Engineer: The target is a zinc-finger domain-containing protein from Moraxellaceae: MPLKKIPRHLATHLTLSCEQATKNISMSHEVTLPKSTQLRLKLHRMLCKECEQFYQNDKELSRIIDAHKQQ

The starting nanobody, numbered sequentially like the target, is: QVQLVESGGGLVQAGGSLRLSCAASGYTDSTAYYGWYRQAPGKERELVAGIRTIGGRTYYADSVKGRFTISRDNAKNTVYLQMNSLKPEDTAVYYCAAITYEDGLREYWGQGTQVTVSS

Predicted starting complex, target first:
Amino acid sequence: MPLKKIPRHLATHLTLSCEQATKNISMSHEVTLPKSTQLRLKLHRMLCKECEQFYQNDKELSRIIDAHKQQ
Amino acid sequence: QVQLVESGGGLVQAGGSLRLSCAASGYTDSTAYYGWYRQAPGKERELVAGIRTIGGRTYYADSVKGRFTISRDNAKNTVYLQMNSLKPEDTAVYYCAAITYEDGLREYWGQGTQVTVSS
């Protein structure tokens, strides 16, 4: 069954705003996010390429910082 | 492109305080992280304190927790390291570093400022 195409801006309002998504990504390095928030964040990243890019870059940033802690 | 200039280093007595500044200039809007690092003679550079620009989450090495505070003035693109209760073991060259969200992640380093703590 084909799914109806949902405009990106409408889909982001139904899951999380981009501001909320980037804040939650950054906060996840300090605390474990609630499972519902993790799911909404995953759904948002599937629908918003800018937030997916931020997620990947922030993940790599965390790896760099962790490497610096080992030295 | 980002340029970093550290200042505020010097000679201080043990138990004293010092405040380092790192002035960032250039295309700073995409900066994701600032860190203070130090390198004592004969030792490897170590991460002392770091701050993420989104959310403001901080990190401190165990050796400086409770004594050092990293902070940031967004309006001035300046990052500070407040160093209290200094010990001779804190003697090192202190470096400011920034990591930016450019095409991938890009690291920039300052030239360093000397901190010397006398007993």
């Amino acid at each position: 069954m084909p799914l109806k195409k949902i405009p990106r801006h409408l889909a982001t309002h139904l899951t999380l705003s981009c501001e909320q998504a980037t804040k939650n990504i950054s906060m996840s390095h300090e605390v474990t996010l609630p499972k519902s928030t993790q799911l909404r964040l995953k759904l948002h990243r599937m629908l918003c390429k800018e937030c997916e890019q931020f997620y990947q870059n922030d993940k790599e940033l965390s790896r760099i910082i962790d490497a610096h802690k080992q030295q | 492109q980002v340029q970093l200039v550290e200042s505020g280093g010097g000679l201080v007595q043990a138990g004293g305080s010092l405040r380092l500044s790192c002035a960032a200039s250039g295309y700073t809007d995409s900066t994701a992280y600032y860190g203070w690092y130090r390198q004592a003679p004969g030792k490897e550079r170590e991460l002392v304190a770091g701050i993420r620009t989104i959310g403001g989450r901080t990190y401190y090495a165990d050796s400086v927790k409770g004594r050092f505070t990293i902070s940031r003035d967004n309006a001035k693109n300046t990052v500070y390291l407040q160093m209290n209760s200094l010990k001779p073991e804190d003697t090192a060259v202190y470096y400011c570093a920034a990591i930016t969200y450019e095409d991938g992640l890009r690291e920039y380093w300052g030239q360093g400022t000397q901190v010397t703590v006398s007993s």

Analyst: All structures and effects of substitutions here are inferred from computed predictions, not measured.

Engineer: The first round changes the binder's Gly55 to Val, in CDR2. What happens?

Analyst: Predicted affinity is about the same, so glycine stays. Valine reaches target Lys23, Ser26 and Met27, where glycine has no stable contact, but binder Ile54 loses its backbone hydrogen bond to target Ser26. The gain and loss may cancel.

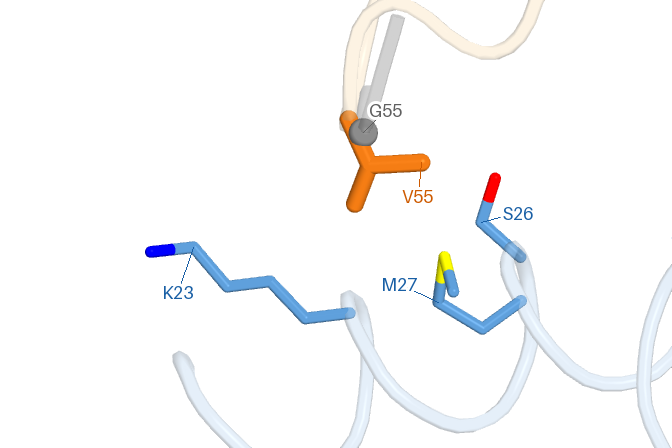
Gly55 to Val near target Lys23, Ser26 and Met27, with the old residue gray, the new orange and the target's blue. Each close-up shows one of several predicted models, with close polar atoms joined by dashes; the text goes by what most predictions agree on, which may be fewer bonds.

Engineer: What about Arg52 to Ser in CDR2, with Glu107 to Thr in CDR3?

Analyst: The variant is far less likely to bind, by the model, and has no reliable placement. Arg52 forms a salt bridge with target Asp58 and hydrogen bonds to His29 and Ser62, whereas binder Glu107 only grazes the target. Losing arginine's reach and charge is the likelier cause, though neither substitution is isolated.

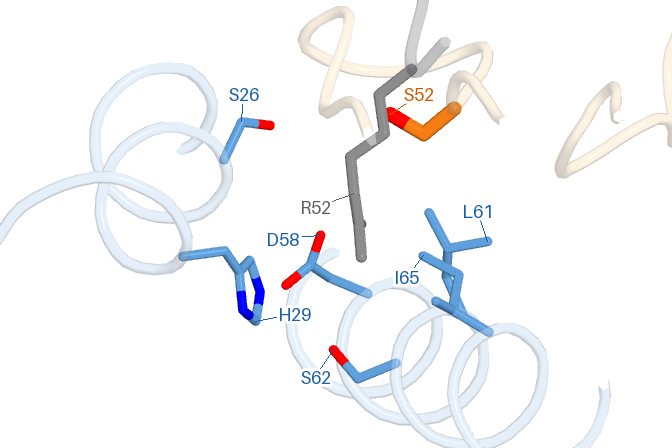
Arg52 to Ser near target His29, Asp58 and Ser62.

Engineer: And Asp29 to Ser, Ile54 to Tyr and Gly55 to Ile?

Analyst: Predicted affinity is essentially unchanged, and none is kept. Position 29, in CDR1, makes no steady contact either way. Tyr54 still lies against target Phe54, but the backbone hydrogen bond to target Ser26 gives way to a hydrogen bond with Thr22. Binder Ile55 covers target Ser26, while binder Tyr101 leaves target Phe54.

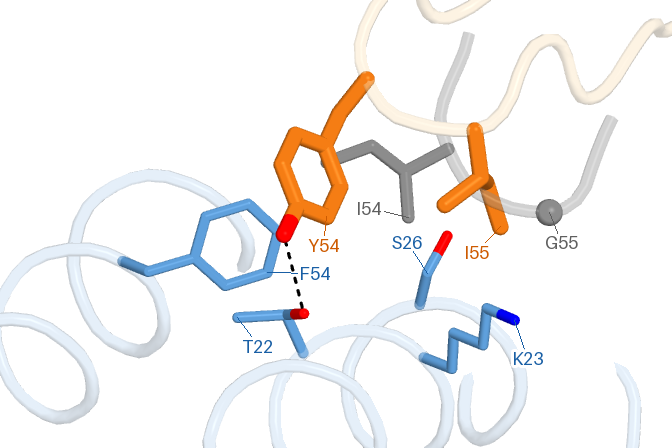
Ile54 to Tyr and Gly55 to Ile beside target Thr22, Lys23, Ser26 and Phe54.

Engineer: How do Arg52 to Gly, Ile54 to Pro and Tyr101 to Thr fare?

Analyst: The modelled interface deteriorates sharply, leaving no trustworthy pose. Glycine removes arginine's polar network, proline constrains a backbone that bonds to target Ser26, and threonine replaces a ring resting on target Phe54 and Asn57. Any of these could contribute.

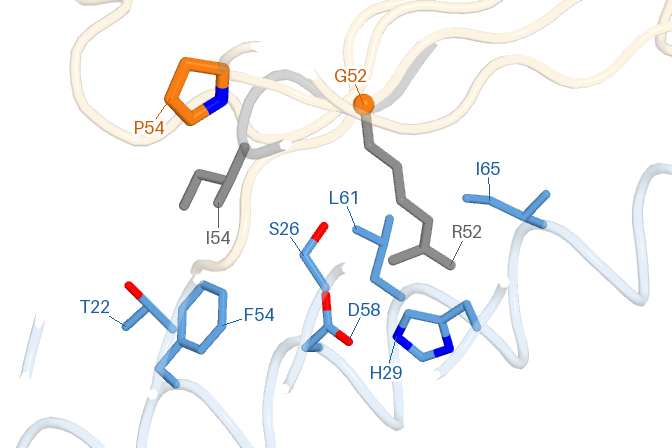
Arg52 to Gly and Ile54 to Pro, overlaid on the earlier pose near target Ser26, Phe54 and Asp58.

Engineer: Suppose Arg52 to Ser comes with Leu105 to His.

Analyst: That is expected to reduce affinity greatly, and no convincing complex emerges. Besides losing arginine again, the binder puts a polar ring where CDR3's leucine fits against target Glu60, Leu61 and Ile64, a partly hydrophobic patch that may suit it poorly.

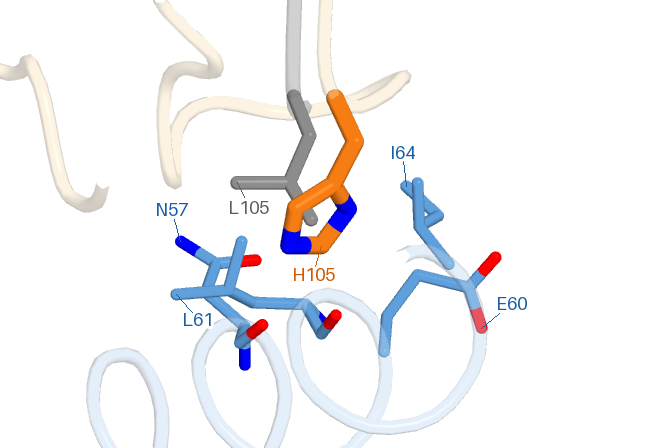
Leu105 to His, overlaid on the earlier pose beside target Glu60, Leu61 and Ile64.

Engineer: What do Tyr33 to Ser and Tyr101 to Phe do?

Analyst: Predicted affinity is much lower, with no dependable pose. Tyr33 in CDR1 covers target Leu61 and Ile65, which serine is probably too small to do. The substitution at 101 removes only a hydroxyl, but its share cannot be separated.

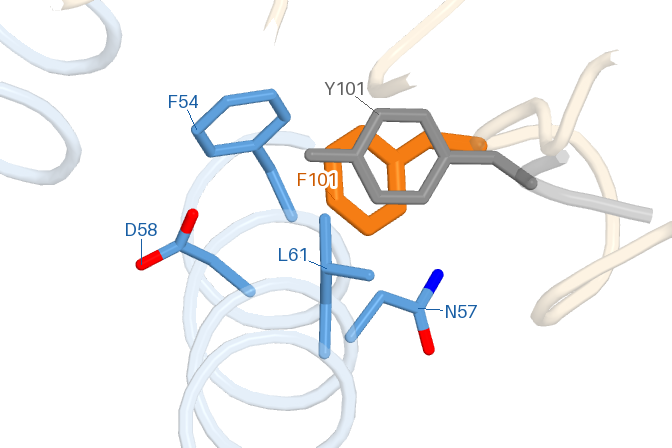
Tyr101 to Phe near target Phe54, Asn57 and Asp58.

Engineer: Next is Gly55 to Ile with Tyr101 to Arg.

Analyst: This is predicted to bind more tightly and becomes the best design so far. Ile55 adds packing against target Ser26, Met27 and Glu30. Arg101 keeps the contact with target Phe54, though not Asn57. Elsewhere, binder Arg52 gains target Leu61 and Ile65, while losses include binder Ile54's backbone hydrogen bond and Leu105's contact with target Ile64. Filling the space at 55 may help, but the credit belongs to the pair.

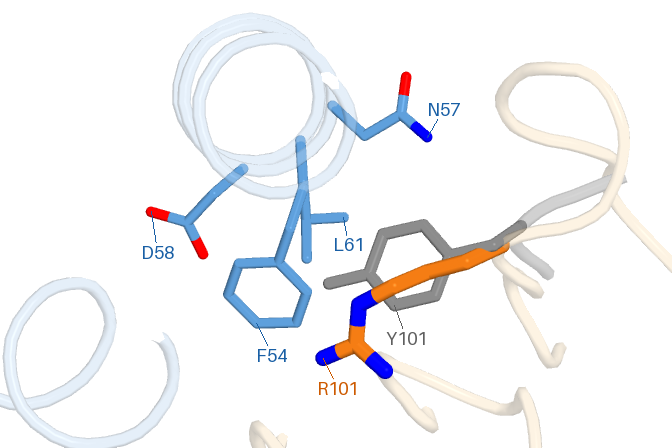
Tyr101 to Arg near target Phe54, Asn57 and Asp58.

Engineer: From there, what about Tyr33 to Arg, Ile99 to Pro and Leu105 to Pro?

Analyst: By the model, binding is far less likely, and the binder cannot be placed with confidence. All three original side chains touch target Leu61. A charge beside that hydrophobic residue may be costly, and the prolines could distort CDR3.

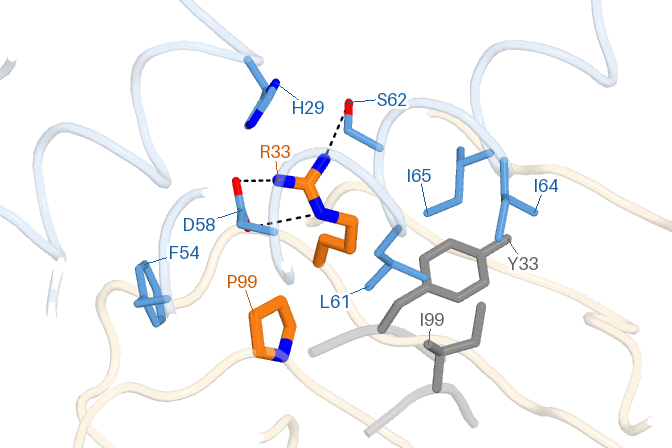
Tyr33 to Arg and Ile99 to Pro around target Leu61, Ile64 and Ile65.

Engineer: And Glu107 to His alone?

Analyst: The modelled interface improves, and His107 is carried forward. Glutamate only skims target Ile64 and His68, whereas histidine settles against Ile64. A largely neutral ring plausibly suits that hydrophobic side chain better than a carboxylate does.

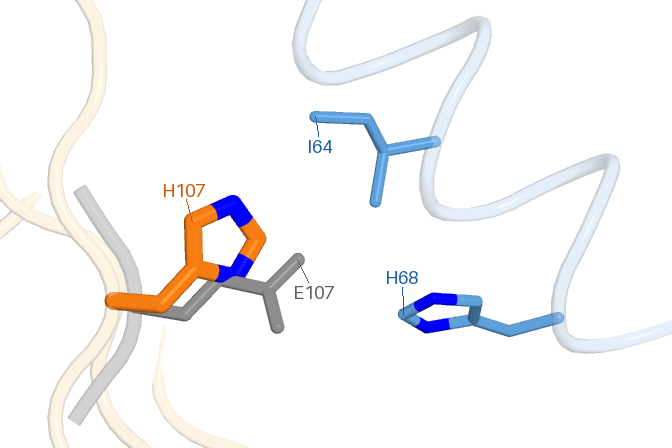
Glu107 to His beside target Ile64 and His68.

Engineer: What does Ile54 to Tyr do by itself?

Analyst: It is predicted to bind more weakly, so isoleucine stays. Tyrosine keeps target Ser26 but trades Phe54 for Lys23, and binder Ile55 loses target Met27. Giving up those hydrophobic contacts may explain the decline.

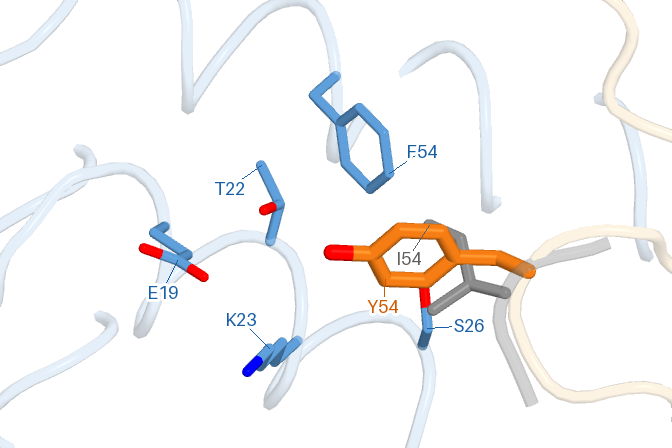
Ile54 to Tyr among target Thr22, Lys23, Ser26 and Phe54.

Engineer: The next round combines Tyr33 to Trp, Ile54 to Tyr and Gly56 to Asp.

Analyst: Together they are expected to enhance affinity, and all enter the best design so far. Tyr54 now lies against target Thr22, Lys23 and Phe54, with a hydrogen bond to Thr22 and a backbone hydrogen bond to Lys23. Binder Trp33 keeps target Ile65 but leaves Leu61, and binder Asp56 has no stable contact.

In CDR3, Arg101 gains a salt bridge to target Asp58, and both Arg101 and the Gly104 backbone hydrogen-bond to target Asn57. Binder Arg57 loses its salt bridge to target Glu30. Tyrosine's fit at 54 seems to depend on its companions, though which one matters is unresolved.

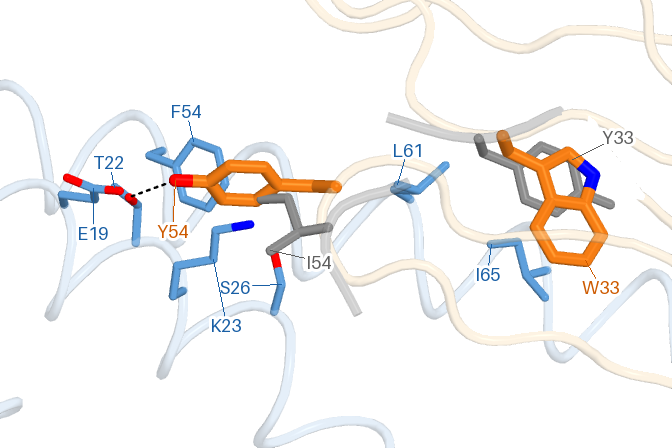
Ile54 to Tyr and Tyr33 to Trp with target Thr22, Lys23, Phe54 and Ile65.

Engineer: What follows from Tyr59 to Gln, in CDR2?

Analyst: Predicted affinity is far lower, and no reliable pose remains. Tyr59 rests against target Lys69. Its ring may give lysine's long carbon chain a broad surface that flexible glutamine cannot, although that contact hardly explains so large an effect.

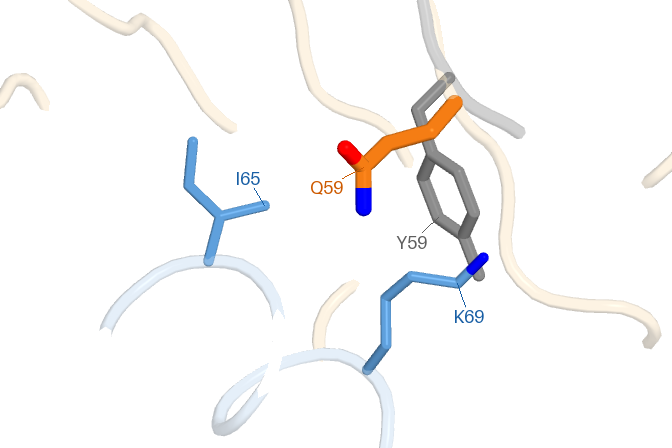
Tyr59 to Gln beside target Ile65 and Lys69.

Engineer: And Arg52 to Gly, Arg57 to Gln and Tyr59 to Phe?

Analyst: The model finds this much less likely to bind and offers no credible pose. CDR2 loses the positive charges facing target Asp58 and Glu30, plus the hydroxyl of the ring on target Lys69. Poorer charge pairing is a reasonable suspect, but the effects are entangled.

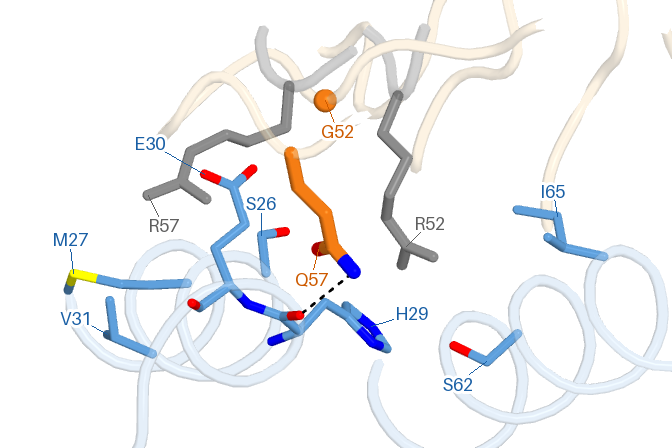
Arg52 to Gly and Arg57 to Gln near target His29, Glu30 and Ser62.

Engineer: How about Arg101 to Ala?

Analyst: The modelled interface deteriorates severely. Alanine scarcely reaches target Asn57 and gives up the hydrogen bond there, the salt bridge to Asp58 and the packing against Phe54. Backbone hydrogen bonds from binder Tyr54 and Gly104 also disappear, suggesting that arginine helps seat both loops.

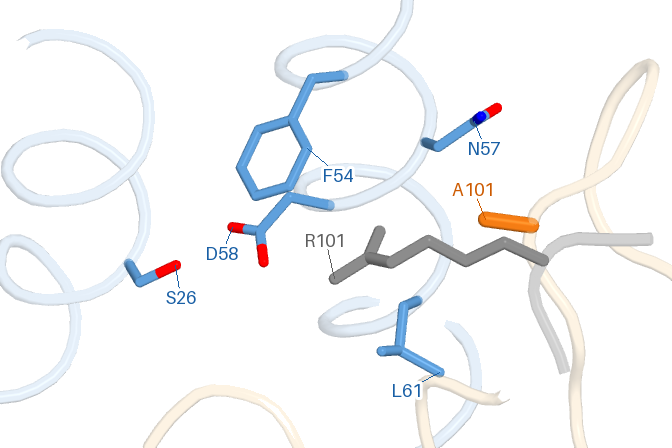
Arg101 to Ala facing target Phe54, Asn57 and Asp58.

Engineer: What if Arg57 to Gln comes alone?

Analyst: It is predicted to bind much more weakly. Glutamine still touches target Glu30 and adds a hydrogen bond to the backbone of His29. However, binder Tyr54 leaves target Phe54, and both Tyr54 and binder Gly104 lose backbone hydrogen bonds. Positive charge near target Glu30 may matter even without a salt bridge.

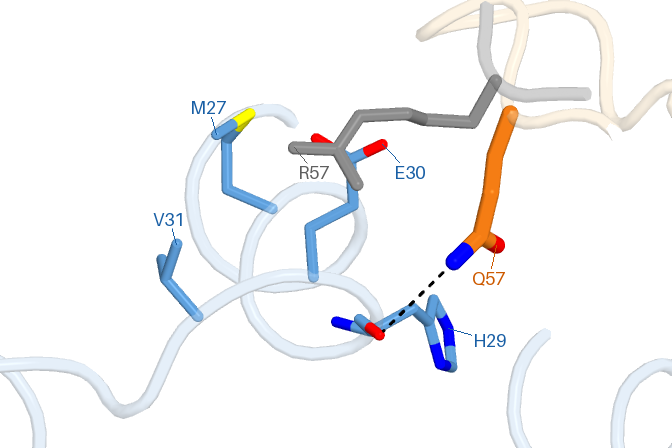
Arg57 to Gln beside target His29, Glu30 and Val31.

Engineer: Now Trp33 to Tyr, Tyr54 to Ile and Ile55 to Gly?

Analyst: These are expected to reduce affinity steeply, and the pose becomes uncertain. They restore starting residues, removing the indole on target Ile65, the ring on Thr22 and Lys23, and the side chain on Ser26 and Met27. What the starting design tolerates apparently changes once Asp56, Arg101 and His107 are in the binder.

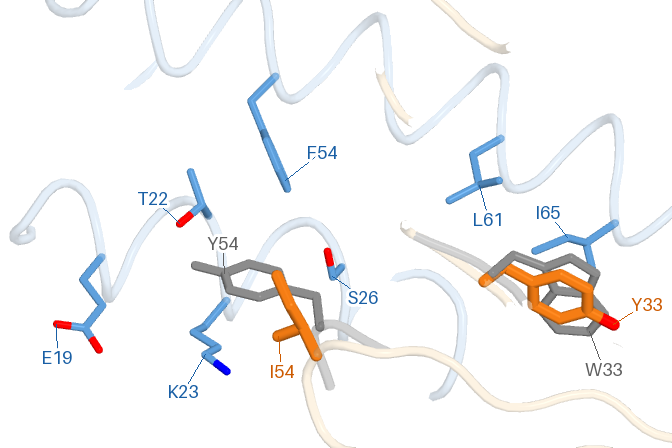
Tyr54 to Ile and Trp33 to Tyr, overlaid on the earlier pose near target Thr22, Phe54 and Ile65.

Engineer: And Tyr54 to Ile with Ile55 to Val?

Analyst: Predicted affinity is much lower. Val55 retains target Ser26 and Met27. Ile54 touches target Lys23, Ser26 and Phe54 but lacks the hydrogen bonds to Thr22 and Lys23. That points toward position 54, without excluding a cost from the smaller valine.

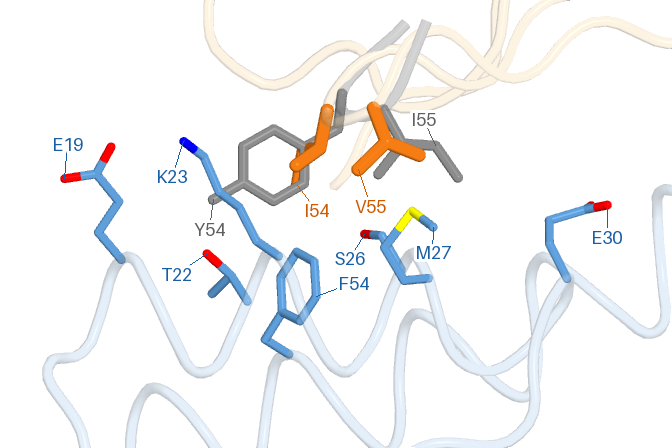
Tyr54 to Ile and Ile55 to Val among target Thr22, Lys23, Ser26 and Met27.

Engineer: What about Ile55 to Asp with Arg101 to His?

Analyst: Binding is far less likely, by the model, with no settled pose. Aspartate brings a charge to where isoleucine meets target Met27, and histidine is probably too short and too weakly charged to replace the salt bridge to target Asp58. Either could be responsible.

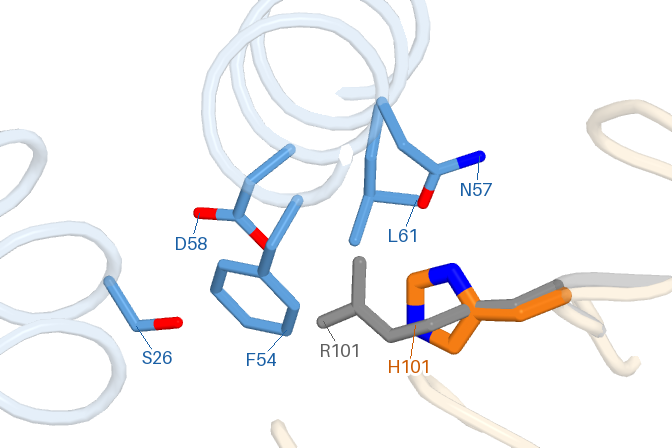
Arg101 to His, overlaid on the earlier pose near target Phe54, Asn57 and Asp58.

Engineer: Which design is best overall?

Analyst: The one from round eleven, predicted to bind far more tightly than the start, with a confidently modelled interface. It carries Tyr33 to Trp, Ile54 to Tyr, Gly55 to Ile, Gly56 to Asp, Tyr101 to Arg and Glu107 to His: QVQLVESGGGLVQAGGSLRLSCAASGYTDSTAWYGWYRQAPGKERELVAGIRTYIDRTYYADSVKGRFTISRDNAKNTVYLQMNSLKPEDTAVYYCAAITREDGLRHYWGQGTQVTVSS

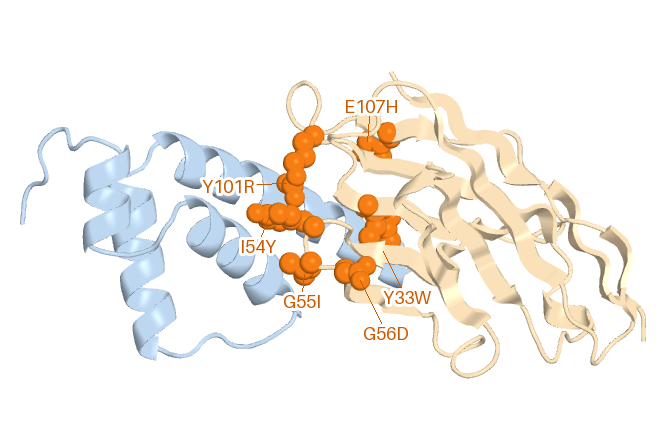
The final complex, with the target pale blue, the binder pale orange and side chains differing from the start as orange spheres.

Engineer: What does this target want from a binder?

Analyst: The predictions favor arginines at binder positions 52, 57 and 101, facing target Asp58 and Glu30, and tyrosine at 59 against target Lys69. Single substitutions support 57, 59 and 101, while the case for 52 rests on combinations.

They also favor covering target Leu61, Ile64 and Ile65 with rings and hydrophobic side chains, here the binder's Trp33, Ile99, Leu105 and His107. Framework Tyr37 and Leu47 meet target His68 but are never varied. In CDR2, Ile55 suits target Met27, and a hydrogen-bonding Tyr54 is favored only when it arrives with Trp33 and Asp56.

The predictions argue against shortening or neutralizing the arginines and, less directly, against prolines in the contacting loops or polar replacements on the hydrophobic patches.